The nanobody in these exercises covers a patch of strands and loops on a BppU family phage baseplate upper protein from Peptostreptococcaceae, where hydrophobic side chains lie among charged ones. Every structure and binding outcome here is a computer prediction, not a measurement.

Target: MFKNNLLRIFTIDVDMKTIGKNINTKALFNTKDYKTSILKFNLSMDNKPLDISNCKVIVRILKGNKDKVEIEGKILDAENGVVIVGLNKRALECIGENWVELLVQYNEQKLYSPRMYYTVSNNIYGKGDA

Starting nanobody: QVQLVESGGGLVQAGGSLRLSCAASGFSFENSLMWWYRQAPGKEREWVAAILWADGSTWYADSVKGRFTISRDNAKNTVYLQMNSLKPEDTAVYYCNVVPDIYSETNNDYWGQGTQVTVSA

This is the structural model for those sequences.
């Protein structure tokens, strides 16, 4: 049983035409957070919501230790470019900045987002908190 | 086993209302994302509405905004689609769809069998 008010949902507005910027999402999580961590992306192009109907969205994560996690995004509103991802244990296990890139796919077309990051901190017990 | 069973479809005159139900079982709802889709004969399946179970947030296709409302009942493990001001263009088989766990790395989703909605002029 889960409580709705135990969620950290960070909404990020992503302009898919932004190039060469590193975006601090300001999303902050703890390594021990469990089923409470959600990123929600609002995708836009040319100041308009991006229609991602019939697309696949891959949330590509590069962790601080260089390990990679790819999580398929859950499309909430395809016509207006709204996608969420729930961050699981693999996505939250590395302290520090964890880099994120969205890959939007339609057939052979691929569109990559700007680079973003979320930050993970240890709890006060650190590794001793099993 | 994840199961989704739609009901509440039928024949209705234009301007009328219907309420569809999707009874769900075999998964924990708290982490789920649920949708309604529809498919008219000879057309691709079209997204209609979405609900994030955890906080009750909802999203709608532009063609149904202001006319349709998606909702949930935790006690009955059921998602509803209230369809008002129905148009002949709303005629379709309506499907319930779920991703049981938004924290999974792949989208393993499940579909119901569908319920027919027919809107006569």

Numbering runs sequentially along each chain rather than by an antibody scheme. Each mutant carries swaps in the template, the best binder so far.

In the binder's CDR3, Tyr103 rests against target Lys35, Ile38, Gly86 and Leu87 and hydrogen-bonds to the Lys35 backbone. Would the Y103S mutant be predicted to bind better or worse than the template?

Result: Worse. Serine keeps only the Lys35 contacts, suggesting that this spot needs a larger side chain to cover it.

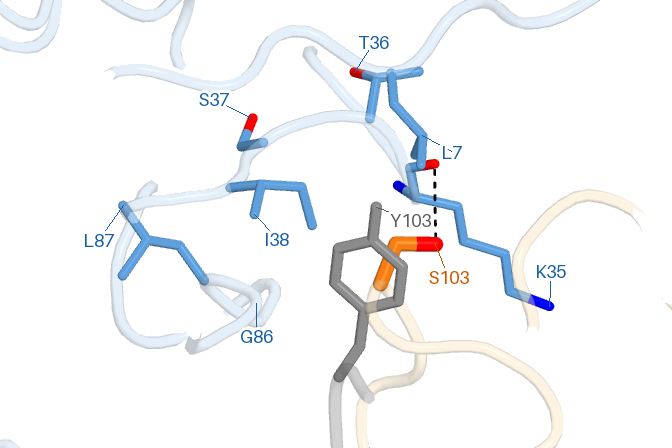
Y103S beside target Lys35, Ile38 and Gly86, with the old side chain gray, the new one orange and target residues blue. These views use one predicted model apiece and draw its polar contacts as dashes; only those that persist from model to model count as bonds in the text.

Leu52 in CDR2 touches target Ile84. If L52F is made, do you expect a stronger or weaker binder?

Result: Stronger, by prediction, and this becomes the template. The ring reaches target Leu7 and Ile38 as well as Ile84, probably burying more hydrophobic surface.

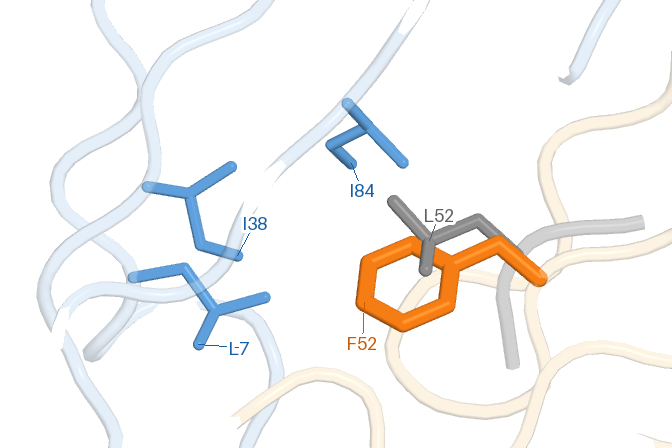
L52F with target Leu7, Ile38 and Ile84.

Glu105 in CDR3 forms a salt bridge with target Arg90, hydrogen-bonds to Asn88, touches Ile71 and pairs backbones with Glu72. How would you describe the predicted impact of E105Q on binding?

Result: Strongly negative, most likely. Glutamine hydrogen-bonds to target Arg90 and the Glu70 backbone, but gives up the salt bridge and the Asn88 and Ile71 contacts, apparently a poor trade.

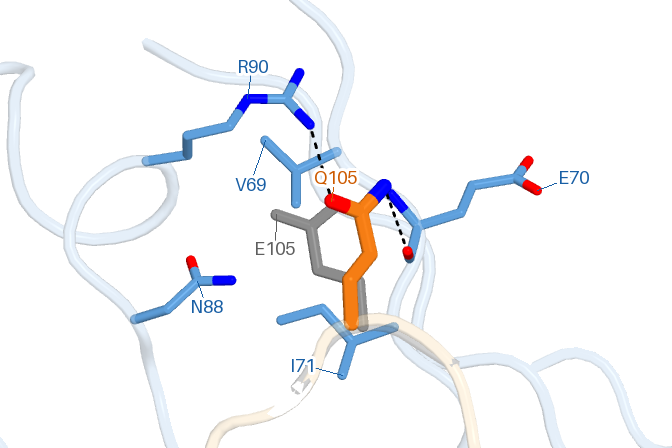
E105Q with target Glu70, Asn88 and Arg90.

The binder's Glu105 therefore stays paired with target Arg90. True or false: would E105F cost some predicted binding?

Result: True, modelled binding falls. Phenylalanine lies against target Val69, Ile71, Asn88 and Arg90, but this packing seems not to repay the lost polar bonds.

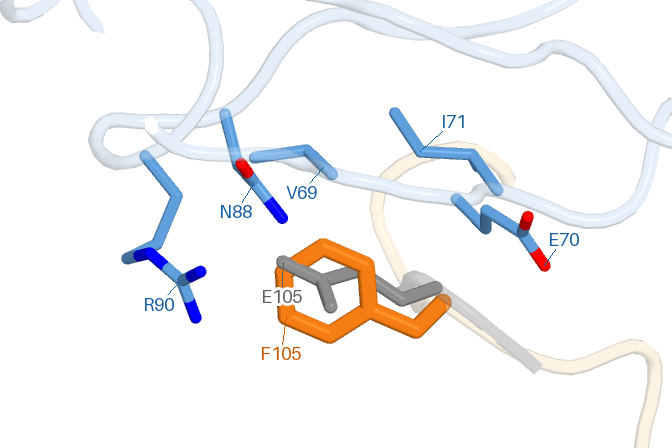
E105F with target Val69, Ile71, Asn88 and Arg90.

The same Glu105 meets target Ile71 as well as its polar partners. Can you say whether E105D hurts or helps predicted binding?

Result: It hurts in the model. Aspartate keeps the bonds to target Arg90 and Asn88 but loses Ile71, so charge alone appears insufficient.

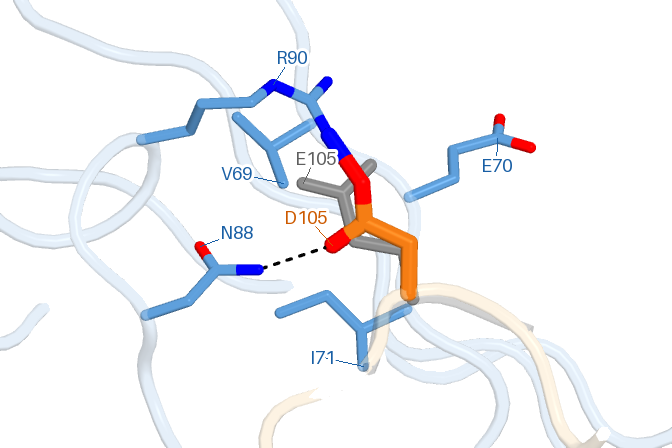
E105D with target Ile71, Asn88 and Arg90.

In CDR2, Phe52 covers target Leu7, Ile38 and Ile84, while Asp55 grazes target Asn4 and Ile9. Would F52L+D55G be predicted to bind better or worse?

Result: Worse than the template. Leu52 only brushes target Ile9 and Ile84, and Gly55 hardly reaches the target. Losing the ring may be responsible, though glycine could also loosen the loop.

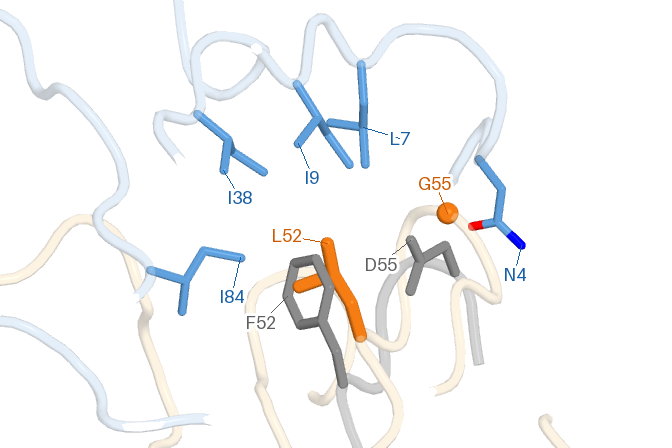
F52L+D55G with target Asn4, Leu7, Ile9, Ile38 and Ile84.

Back in CDR3, Tyr103 hydrogen-bonds to the backbones of target Lys35 and Thr36 and leans on Ile38. With Y103F, do you expect a stronger or weaker binder?

Result: Stronger, as computed, and the swap joins L52F in the template. Phe103 nestles among target Leu7, Lys35, Thr36, Ser37, Ile38 and Gly86. Taken with the serine mutant, this suggests that the ring matters and the hydroxyl is dispensable.

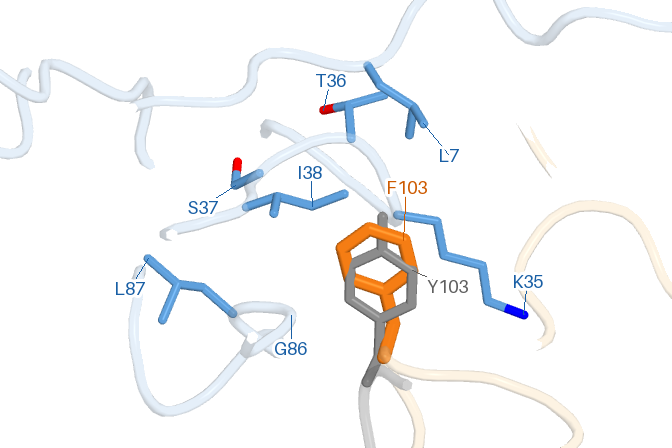
Y103F with target Leu7, Lys35, Thr36 and Ile38.

In this template, Glu105 holds only target Arg90, through packing and a salt bridge. What impact on binding do you predict for E105V?

Result: Negligible, most likely, and the template stands. Valine merely skims target Asn88, so the salt bridge appears replaceable in this setting.

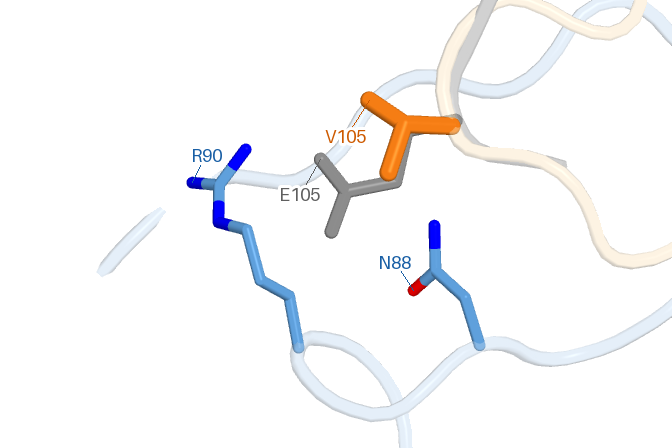
E105V with target Asn88 and Arg90.

Trp59 in CDR2 lies on target Leu76 and Asp77, and Ile102 in CDR3 on target Ile38 and Gly86. True or false: would W59L+I102F cost predicted binding?

Result: True, and the computed loss is large. Leu59 keeps the same partners with a smaller side chain, while Phe102 meets target Ile38 and Ile84 and pairs backbones with Gly86. Binder Leu33 loses target Leu76. Thinner coverage there may matter, but neither swap is tested alone.

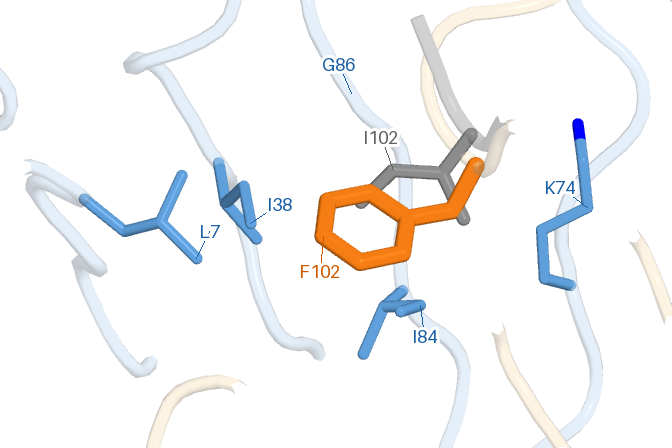
I102F with target Ile38, Ile84 and Gly86.

Leu33 in CDR1 sits against target Lys74 and Leu76. Does L33Y hurt or help predicted binding?

Result: It hurts badly in the model. Tyrosine keeps both partners and adds target Ile84, but binder Trp35, Trp47 and Asp62 each lose a packing contact. The larger ring may disturb how the nanobody sits.

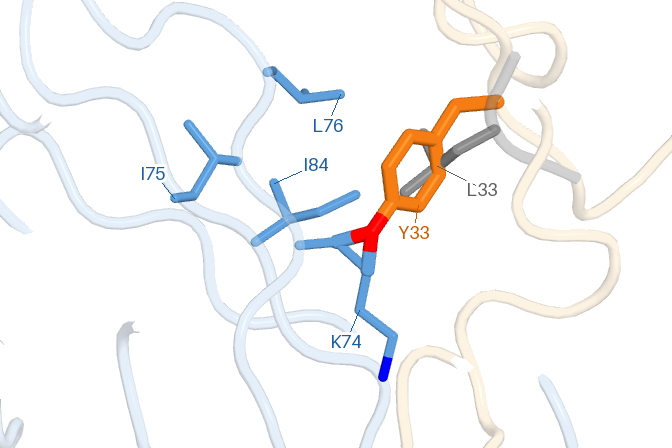
L33Y with target Lys74, Leu76 and Ile84.

Asp55 in CDR2 makes only glancing contact with target Lys3 and Ile9. Would the D55I mutant be expected to bind better or worse?

Result: Neither; the prediction is about the same, and the template stays. Isoleucine settles against target Asn4, probably too peripheral a contact to matter.

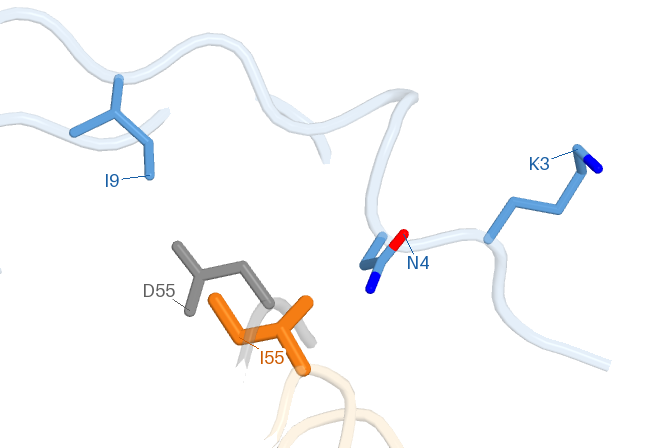
D55I with target Lys3, Asn4 and Ile9.

Binder Glu105 still has its salt bridge to target Arg90. If E105S is made, would you predict a stronger or weaker binder?

Result: Weaker, as modelled. Serine loses target Arg90 and scarcely reaches Asn88. Valine does the same without penalty, so the contacts do not explain the difference.

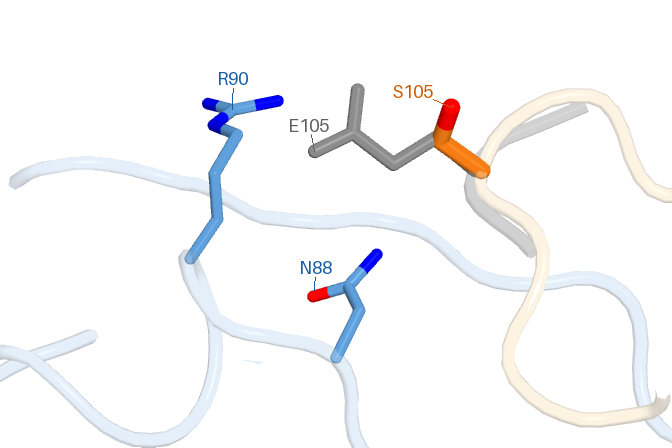
E105S with target Asn88 and Arg90.

Trp35 in CDR1 touches target Lys74 and hydrogen-bonds to the Ile75 backbone, while binder Phe52 covers target Leu7, Ile38 and Ile84. How would you describe the predicted impact of W35Y+F52L?

Result: Positive, most likely, and both swaps enter the template, undoing L52F. Tyr35 keeps the hydrogen bond, Leu52 has no stable partner, and binder Ile102 and Ser104 regain backbone bonds to target Gly86 and Lys74, respectively. Two smaller side chains may let CDR3 seat better, though their separate effects in this template are unknown.

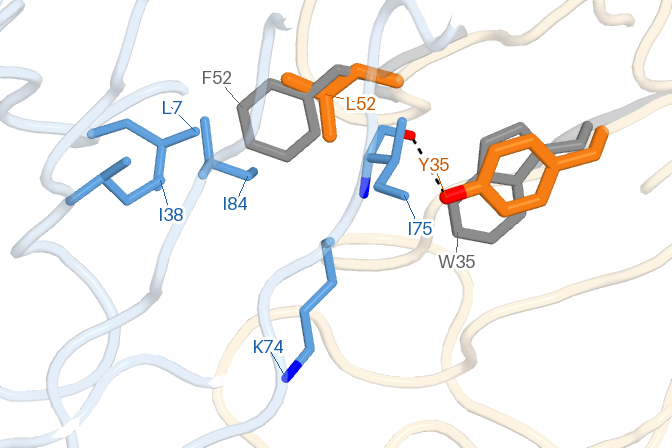
W35Y+F52L with target Leu7, Ile38, Lys74, Ile75 and Ile84.

In CDR3, Phe103 covers the patch around target Ile38, and Asn107 hydrogen-bonds to target Glu72, Gly73 and Lys74. True or false: would F103K+N107S cost predicted binding?

Result: True, and the predicted loss is severe. The mutant cannot be placed reliably on the target, so its contacts are unknown. A positive charge replacing the ring near target Lys35 is a plausible cause, but N107S may contribute.

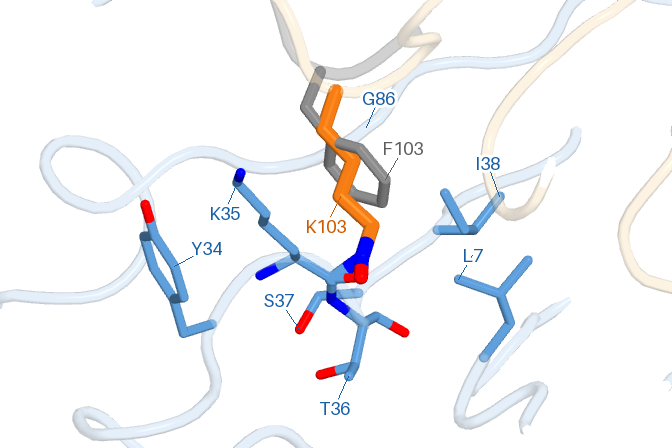
F103K with target Leu7, Lys35 and Ile38.

Val99 in CDR3 abuts target Lys74. Can you say whether V99W hurts or helps predicted binding?

Result: It hurts greatly, as computed. Tryptophan touches target Glu72 as well as Lys74, but binder Ser104 and Glu105 lose their backbone bonds to that strand. Its bulk probably displaces the loop.

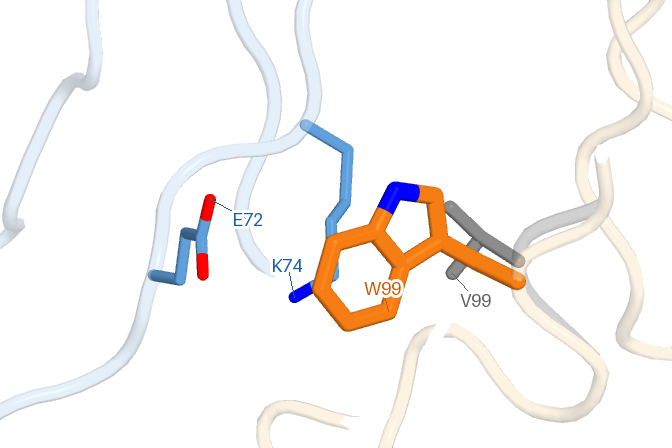
V99W with target Glu72 and Lys74.

Tyr35 in CDR1 hydrogen-bonds to the backbone of target Ile75. Would Y35S be predicted to bind better or worse than the template?

Result: Worse. Serine makes no lasting contact, presumably being too short to span a gap that tyrosine and tryptophan both bridge. Binder Asn107 also loses its bond to target Gly73.

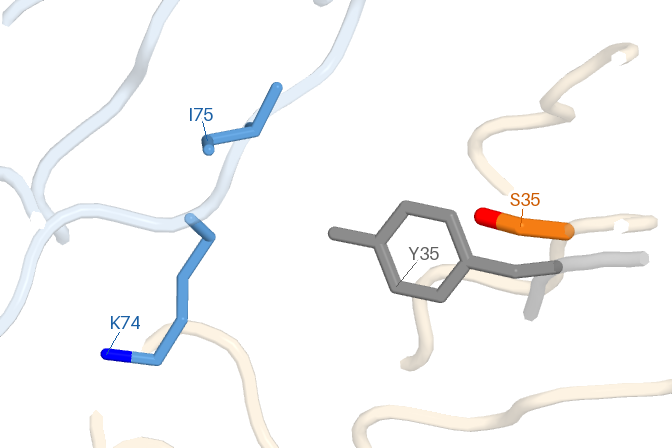
Y35S with target Lys74 and Ile75.

Asn31 in CDR1 brushes target Leu7 and Lys35, while binder Asn107 grips target Glu72, Gly73 and Lys74. With N31D+N107G, do you expect a stronger or weaker binder?

Result: Neither; predicted binding is comparable, and the template is kept. Asp31 gains a salt bridge to target Lys35 as binder Asp101 loses its own. Gly107 retains only a backbone bond to target Glu72, while binder Thr106 gains one to target Lys74. Gains and losses may cancel.

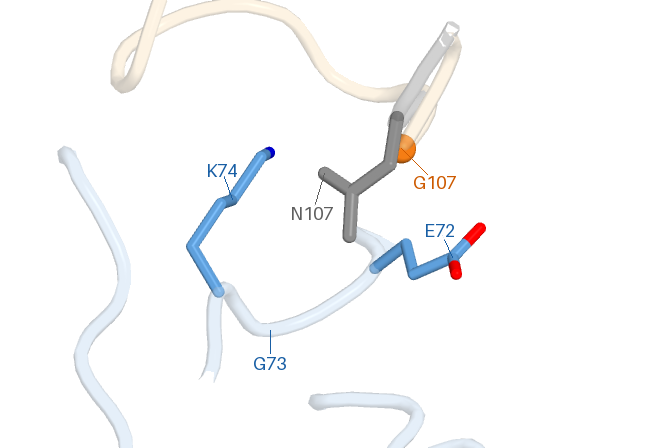
N107G with target Glu72, Gly73 and Lys74.

The best design overall differs from the start by W35Y+Y103F. It is predicted to bind far better than the starting nanobody, with a confidently modelled interface.

Final nanobody: QVQLVESGGGLVQAGGSLRLSCAASGFSFENSLMYWYRQAPGKEREWVAAILWADGSTWYADSVKGRFTISRDNAKNTVYLQMNSLKPEDTAVYYCNVVPDIFSETNNDYWGQGTQVTVSA

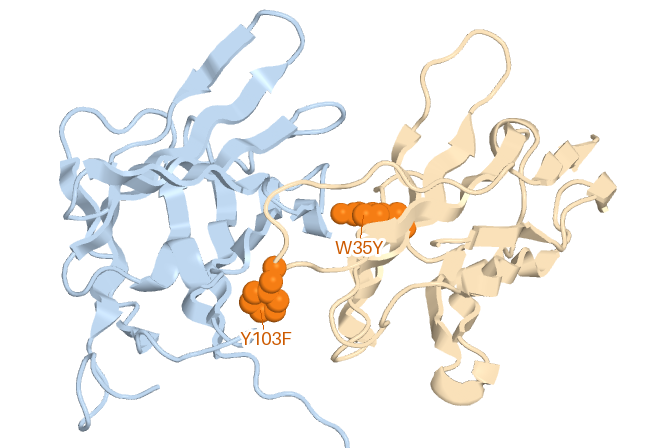
The whole final complex, with the target pale blue, the binder pale orange and the W35Y+Y103F side chains as orange spheres.

The predictions favor a binder with a nonpolar ring at 103, covering the patch around target Leu7 and Ile38, and a long hydrogen-bonding side chain at 35 that reaches the target's Ile75 backbone, best as Tyr35 paired with Leu52. Glutamate is unbeaten at 105, facing target Arg90, although valine matches it in one template. Binder Trp59, Ile102 and Asn107 also line the interface, but change only in double mutants, so their individual importance is uncertain. Position 55 tolerates isoleucine.

Against the target's Lys74 and Leu76, the predictions prefer the binder's compact hydrophobic Leu33 and Val99. They argue against large aromatics at those two positions, serine at 35, 103 or 105, and glutamine, aspartate or phenylalanine at 105.